Biochemist: The site on this N-acetyltransferase from Actinomycetaceae mixes small, nonpolar helix residues with charged side chains and exposed loop backbone. How does an antibody cover the nonpolar patches while satisfying the polar groups around them? We start from an Fv, with heavy (HC) and light (LC) chains each numbered sequentially.

Target: MNFSPCIPAWDGMPTQSPEKLYQAVTNSLWCETAWRDDTLAGLVRVVGDDVSIAYVQDLLVVPELQGQGVGTRLLNDALDRFAHVRQFVLITDDDAKTLAFYARSGLGSAESAAVRCLLRG

Starting design: VH: EVQLVESGGGVVQPGGSLRLSCAASGFTVSSYWMHWVRQAPGKGLEWVSVILQDESEKYYADSVKGRFSISRDDSKNSLYLQMNSLRTEDTALYYCAKQYVNPNRPYQYGSKYLDVWGQGTTVTVSS VL: QSVLTQPPSASGTPGQRVTISCSGSSSNIGANRVNWYQQLPGTAPKLLIYSNNNRPSGVPDRFSGSKSGTSASLAISGLQSEDEADYYCAAASDDEFAVFGGGTKLTVL

Structure prediction before any mutation:
Amino acid sequence: MNFSPCIPAWDGMPTQSPEKLYQAVTNSLWCETAWRDDTLAGLVRVVGDDVSIAYVQDLLVVPELQGQGVGTRLLNDALDRFAHVRQFVLITDDDAKTLAFYARSGLGSAESAAVRCLLRG
Amino acid sequence: EVQLVESGGGVVQPGGSLRLSCAASGFTVSSYWMHWVRQAPGKGLEWVSVILQDESEKYYADSVKGRFSISRDDSKNSLYLQMNSLRTEDTALYYCAKQYVNPNRPYQYGSKYLDVWGQGTTVTVSS
Amino acid sequence: QSVLTQPPSASGTPGQRVTISCSGSSSNIGANRVNWYQQLPGTAPKLLIYSNNNRPSGVPDRFSGSKSGTSASLAISGLQSEDEADYYCAAASDDEFAVFGGGTKLTVL
């Protein structure tokens, strides 16, 4: 399993809307891909300013390789790369397995005194 | 001085229940992720459970899931482990431990290391 | 059996260098940082190394850690009699917040 940065090149991933996907990747702060041989196995993509905020927009692992540490490695590489940033944040499914996955890397919910996450309804 | 003191251990028959307590001093329990780790006689360390700052976020090792319940009481600055349906393999010295958090610096990879441990309380499950 | 494999024992003479290995998999050490704990006889574990190779305050610089691939190593240089203890590596895994190695009993001869 090989891990490599994908800025600015993004290779081997199928695209359904290539113009928008290319623009999103190009405008991202950082990303990393995981490969098994020549086949893309996973992706982490981070947006932000590299100073105050790093937002994980994508963390994806092909189903066949889930549970083998690929997603954890990608997440922890992002956490390491952005350890200097004040806020490291993401939005994810309210699902026990997903929450446990993030908590094992030290990411808890935003539930703390005087802190709320607000979304457009 | 930062300190954790466990209590509530004892001897119980299989199927029985015990409630362990962990009194904290020198820091506020609700500000940290708090863990239980156990050590069977003559054996190594085994992680048991964690409770996050969000009290509803609790996680357990598979070996205890459904039988053990972690909680805390912020007014007493204390951590608890309710152990039900005890088995002989639950016999161990039970430690509570504090996970390091840097409240004033950016999050760092590996911040889930346990920097303060209590001295443990012994649980013996035998007939 | 622990999924993190350590030799059950290690030994050295005062002044020598001893290395304790910790072998895991892609889902634990390969994807997570490694911590090391020292447990002196009859005492609670104490954090010795965190995040692969960092020492907390009060730990002498003769203790060092490293990680490569799915394995980690603790090195103790200038071995002293008070280093006689059990040593545990630890990492998260896909299923647990901490998985500990089986422990290595270090004897100073």

Structural biologist: All the structures and outcomes here are predicted by computation, and none is measured. At the start, HC W33 lies against target A103 and G106 to G108, HC Y59 covers target A100 and A103, and LC F97 rests on target A103 and R104. Around them, HC E57 hydrogen-bonds to target S109, LC N32 does so to target N76, and LC R33 pairs with target D80. Each trial is compared with the parent, the best design so far.

Biochemist: What comes of K to T at position 112, in HC CDR3?

Structural biologist: The predicted effect is positive, so this becomes the parent. The lysine leans on target S105, whereas the threonine has no steady contact in this model. Elsewhere, HC R105 gains a hydrogen bond to the backbone of target V85. Removing a long, positive side chain near target R104 may let the loop settle better, though that is an inference.

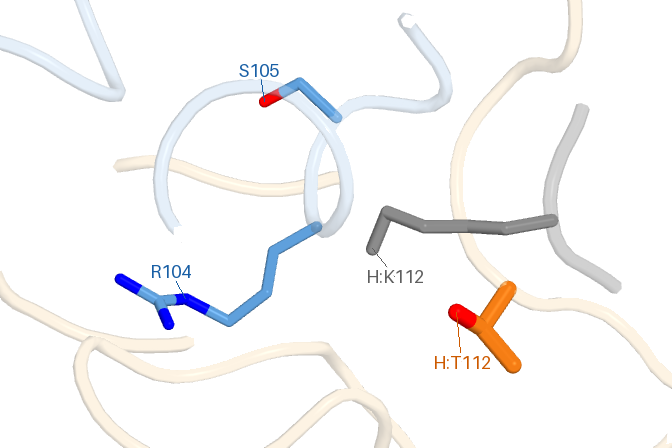
K to T at HC position 112 beside target R104 and S105, with the old side chain gray, the new one orange and target residues blue. Each close-up shows one of several predicted models, with close polar atoms joined by dashes; some don't hold up in repeat predictions, and the text doesn't count them.

Biochemist: And R to K at position 105 in the same loop?

Structural biologist: The predicted effect is neutral, and the parent stays. The arginine rests against target H84 and hydrogen-bonds to the backbone of target A83, H84 and V85. Lysine keeps only the bond to A83, which suggests that arginine's wider network is dispensable.

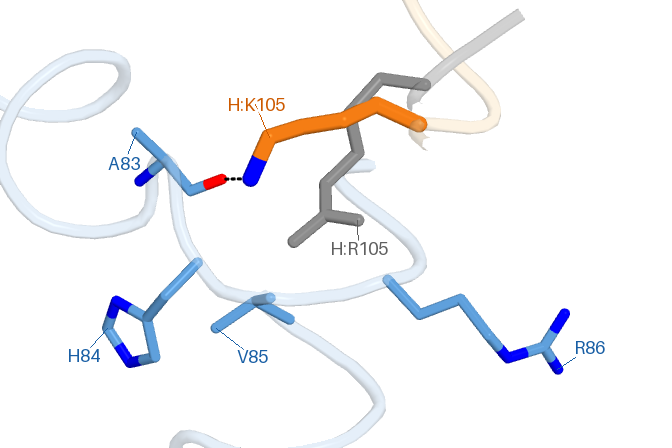
R to K at HC position 105, with target A83, H84, V85 and R86.

Biochemist: What about G to Y at position 110, also in HC CDR3?

Structural biologist: This has a neutral predicted effect and is not kept. The glycine only grazes target S105 and G106, and the much larger tyrosine only grazes G106. The backbone of HC D54 gains a hydrogen bond to target S112, but the ring itself finds little to cover.

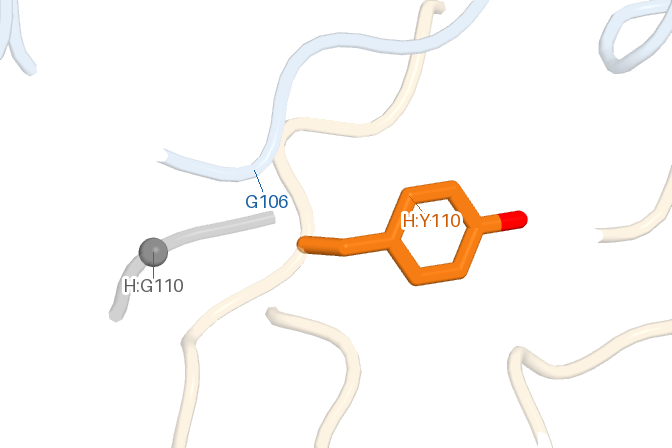
G to Y at HC position 110 near target G106, with the old binder laid onto the new pose.

Biochemist: How does P to K at position 103 of the HC fare?

Structural biologist: Neutral in the prediction, so the proline stays. Neither side chain makes lasting contact with the target from this CDR3 position. The bond from HC D54 to target S112 appears again, with no evident benefit.

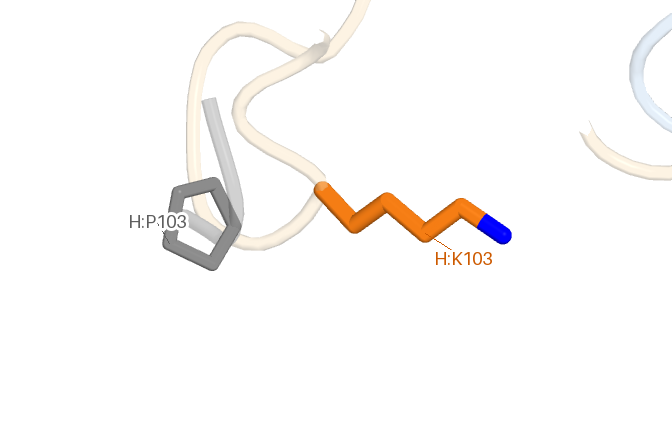
P to K at HC position 103, with no target residue close enough to be drawn.

Biochemist: In LC CDR1, what does G to A at position 30 do?

Structural biologist: Its predicted effect is neutral, and the parent is unchanged. Glycine and alanine both just brush target R73. A methyl group seems to fit, but offers little to a charged neighbor.

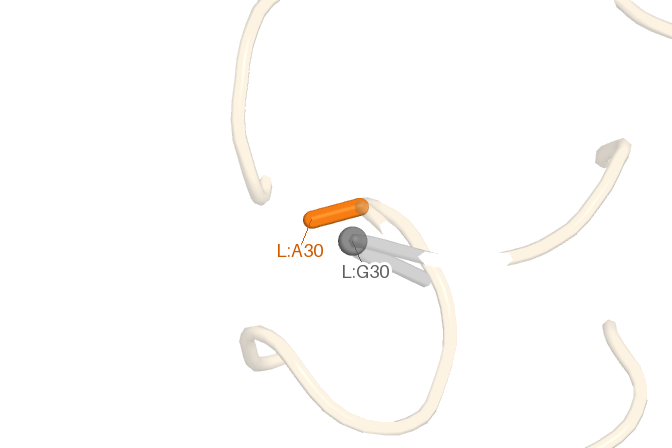
G to A at LC position 30, with no target residue near enough to be shown.

Biochemist: Take these together: in the HC, Y to F at position 59 and R to Y at position 105; in the LC, R to K at position 33 and F to K at position 97.

Structural biologist: The predicted effect is strongly negative, and none is kept. In the parent, HC Y59 and LC F97 cover the target helix around A103, HC R105 binds the backbone of target A83 to V85, and LC R33 pairs with target D80. The variant cannot be placed on the target reliably, so its contacts are unknown. A lysine replacing the ring beside target R104 could be repulsive, but no single change can be blamed.

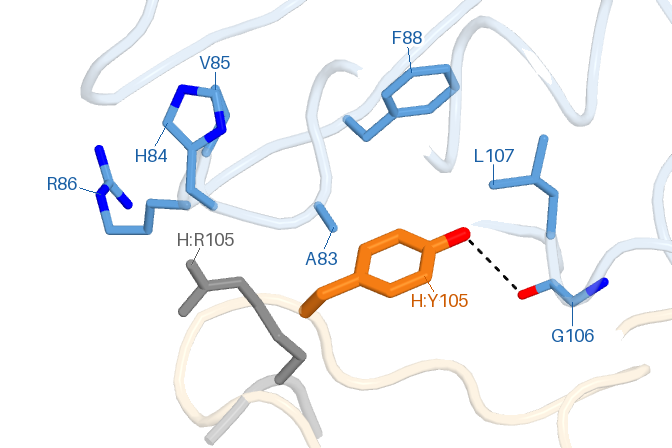
R to Y at HC position 105, with target A83 to R86, F88, G106 and L107.

Biochemist: What about Y to T at position 59 in the HC, with S to A at position 93, D to S at position 95 and F to L at position 97 in the LC?

Structural biologist: This set has a large negative predicted effect, so the parent stands. It removes both rings that meet target A103. It also alters LC S93, whose backbone hydrogen-bonds to target R104, and LC D95, which skims that arginine. No dependable pose emerges. Lost aromatic cover is a plausible cause, but the changes are not separated.

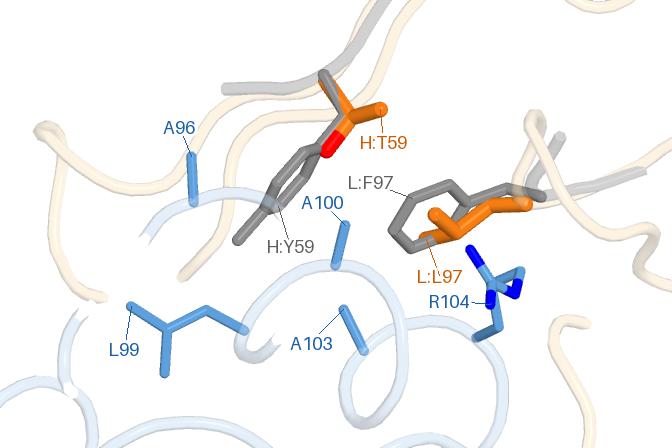
F to L at LC position 97 and Y to T at HC position 59, with target A96, L99, A100, A103 and R104.

Biochemist: Back in HC CDR3, what follows from Y to Q at position 107?

Structural biologist: The predicted effect is neutral, and the tyrosine remains. Its ring sits against target A113, while glutamine only grazes target R86 and Q87. HC R105 also loses its bond to the backbone of target V85. Neither contact appears decisive in this parent.

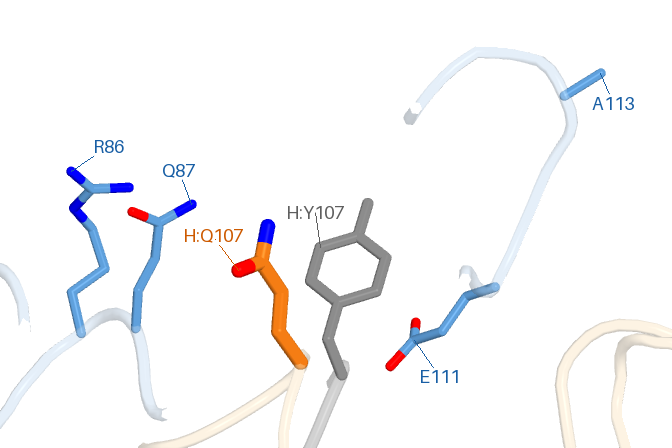
Y to Q at HC position 107, with target R86, Q87, E111 and A113.

Biochemist: And next door, Q to G at position 108 of the HC?

Structural biologist: Here the predicted effect is positive, giving a new parent. The glutamine hydrogen-bonds to the backbone of target R86, whereas glycine only skims target F88 and L107. However, HC R105 now rests on target R86, and LC R33 gains hydrogen bonds to target N76 and the backbone of target S105. LC S26 and S27 let go of target Q68, and LC D94 leaves target G67. Glycine's small size and flexibility may allow a better seating across both chains.

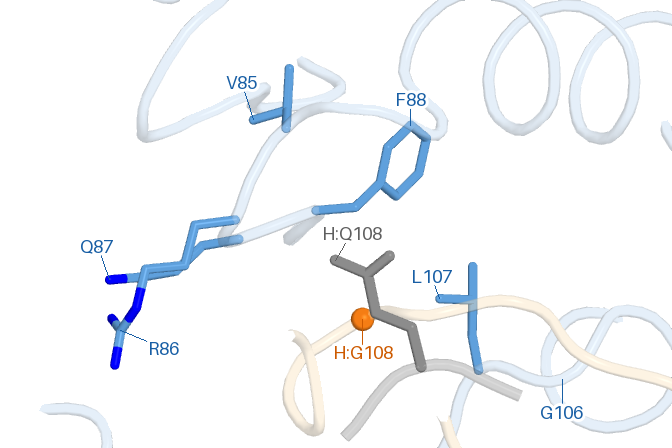
Q to G at HC position 108, with target V85 to F88, G106 and L107.

Biochemist: What does Y to D at position 59, in HC CDR2, do?

Structural biologist: The predicted effect is negative, so the tyrosine stays. Aspartate forms a salt bridge with target R104 but gives up the cover over target A100 and A103. LC S93 loses its backbone bond to that arginine, HC E57 loses its bond to the backbone of target S109, and HC R105 comes off target H84. A charge pair seems a poor exchange for a ring lying on small nonpolar residues.

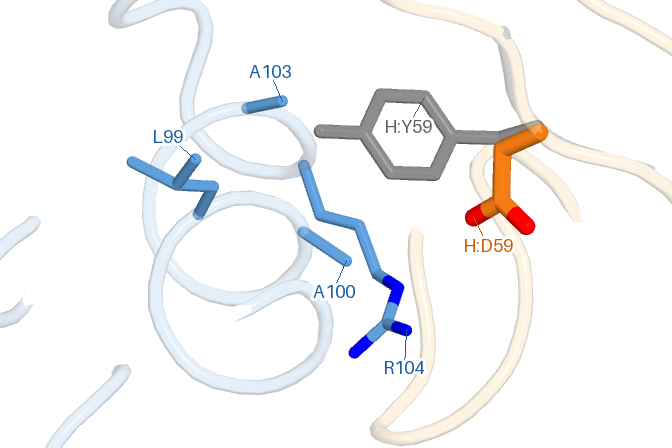
Y to D at HC position 59, with target L99, A100, A103 and R104.

Biochemist: And N to L at position 32, in LC CDR1?

Structural biologist: That is negative in its predicted effect and is dropped. The asparagine hydrogen-bonds to target N76, while leucine can only press against target T72 and N76. The neighbors LC A31 and R33 lose their bonds to N76 too, and LC R33 loses the backbone of target S105. LC D94 gains bonds to target G69 and T72, but these apparently do not make up for a poorly satisfied amide.

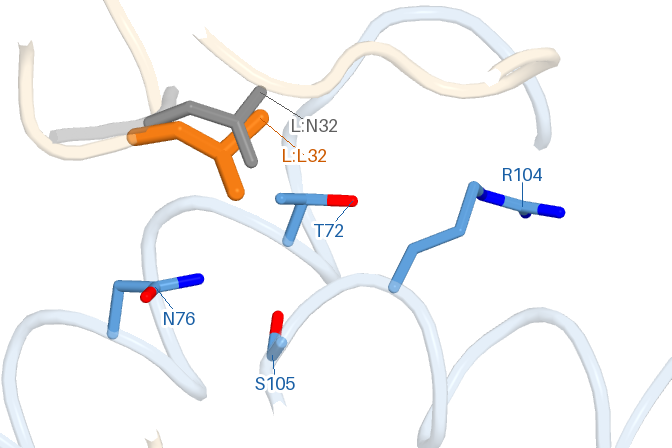
N to L at LC position 32, with target T72, N76, R104 and S105.

Biochemist: How about R to H at position 33 of the LC?

Structural biologist: The prediction shows a neutral effect, and the arginine is retained. Histidine trades the bonds to target N76 and the backbone of target S105 for one to target D80. Meanwhile, LC S26 and D94 regain target Q68 and G67, respectively. This position seems to accept either polar arrangement.

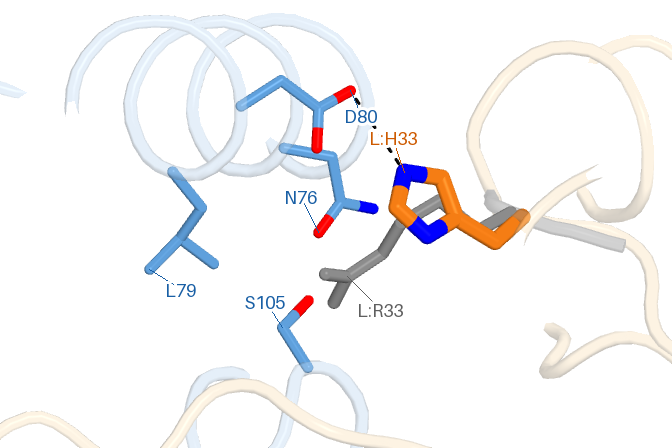
R to H at LC position 33, with target N76, L79, D80 and S105.

Biochemist: And N to H at position 32 of the LC?

Structural biologist: A negative predicted effect, so the parent holds. Histidine rests on target T72 without replacing the bond to target N76, and HC E57 loses its bond to the backbone of target S109. Taken with leucine, this suggests that polarity alone is insufficient, and that asparagine's size and geometry suit the spot.

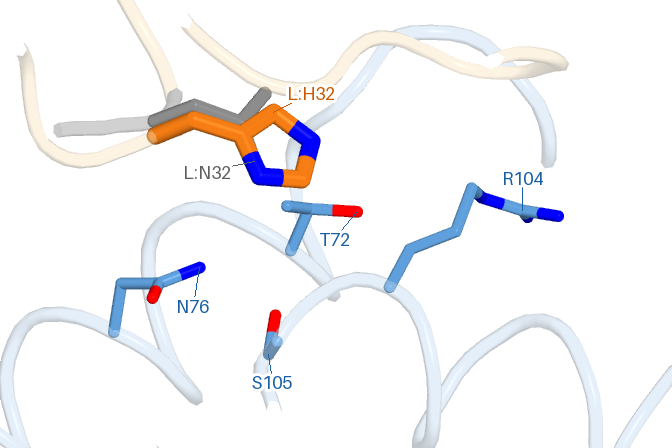
N to H at LC position 32, with target T72, N76, R104 and S105.

Biochemist: Now take R to K at position 105 and S to Y at position 111 in the HC, with G to D at position 30 and A to Q at position 98 in the LC.

Structural biologist: Together their predicted effect is positive, and all are carried forward. LC D30 forms a salt bridge with target R73, which glycine only brushed. HC K105 bonds to the backbone of target H84, replacing arginine's contacts with target A83, H84 and R86. HC position 111 remains marginal near target G106, and LC position 98 has no steady contact before or after.

Elsewhere, HC Y107 makes a backbone-to-backbone hydrogen bond with target F88, and HC Y109 settles on target L79 and bonds to target D80, while HC Y59 loses target A103. The salt bridge is an appealing explanation, but no trial isolates it. The lysine change alone is neutral in an earlier parent.

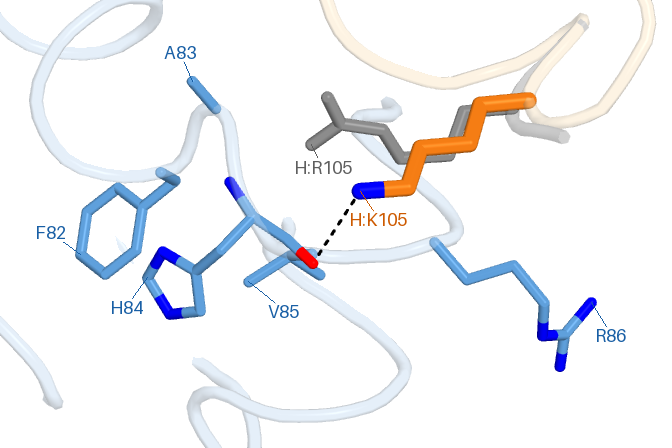
R to K at HC position 105, with target F82 to R86.

Biochemist: Which design is best overall?

Structural biologist: The one from that trial. Against the start, its predicted effect is strongly positive, although the modelled interface is only moderately confident.

Final design: VH: EVQLVESGGGVVQPGGSLRLSCAASGFTVSSYWMHWVRQAPGKGLEWVSVILQDESEKYYADSVKGRFSISRDDSKNSLYLQMNSLRTEDTALYYCAKQYVNPNKPYGYGYTYLDVWGQGTTVTVSS VL: QSVLTQPPSASGTPGQRVTISCSGSSSNIDANRVNWYQQLPGTAPKLLIYSNNNRPSGVPDRFSGSKSGTSASLAISGLQSEDEADYYCAAASDDEFQVFGGGTKLTVL

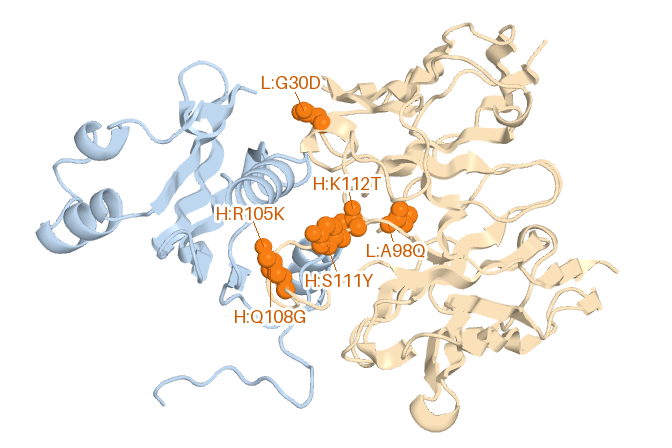
The whole final complex, with the target pale blue, the binder pale orange and side chains that differ from the start as orange spheres.

Biochemist: So what does this target want from a binder?

Structural biologist: The predictions favor aromatic cover over target A100 to G108, supplied by HC W33, HC Y59 and LC F97, though only Y59 is changed on its own. They favor small residues at HC positions 108 and 112, in a loop that brings HC Y107 to the target strand at F88 and HC Y109 to target L79 and D80.

Polar partners complete the modelled interface: HC E57 for target S109, lysine or arginine at HC position 105 for the backbone around target H84, and arginine or histidine at LC position 33. An acid at LC position 30 may help with target R73. Asparagine is preferred at LC position 32, even though its bond to target N76 is not a steady contact in the final model.

The predictions argue against leucine or histidine at LC position 32, against trading the HC Y59 ring for aspartate, and against sets of changes that alter HC Y59 and LC F97 together.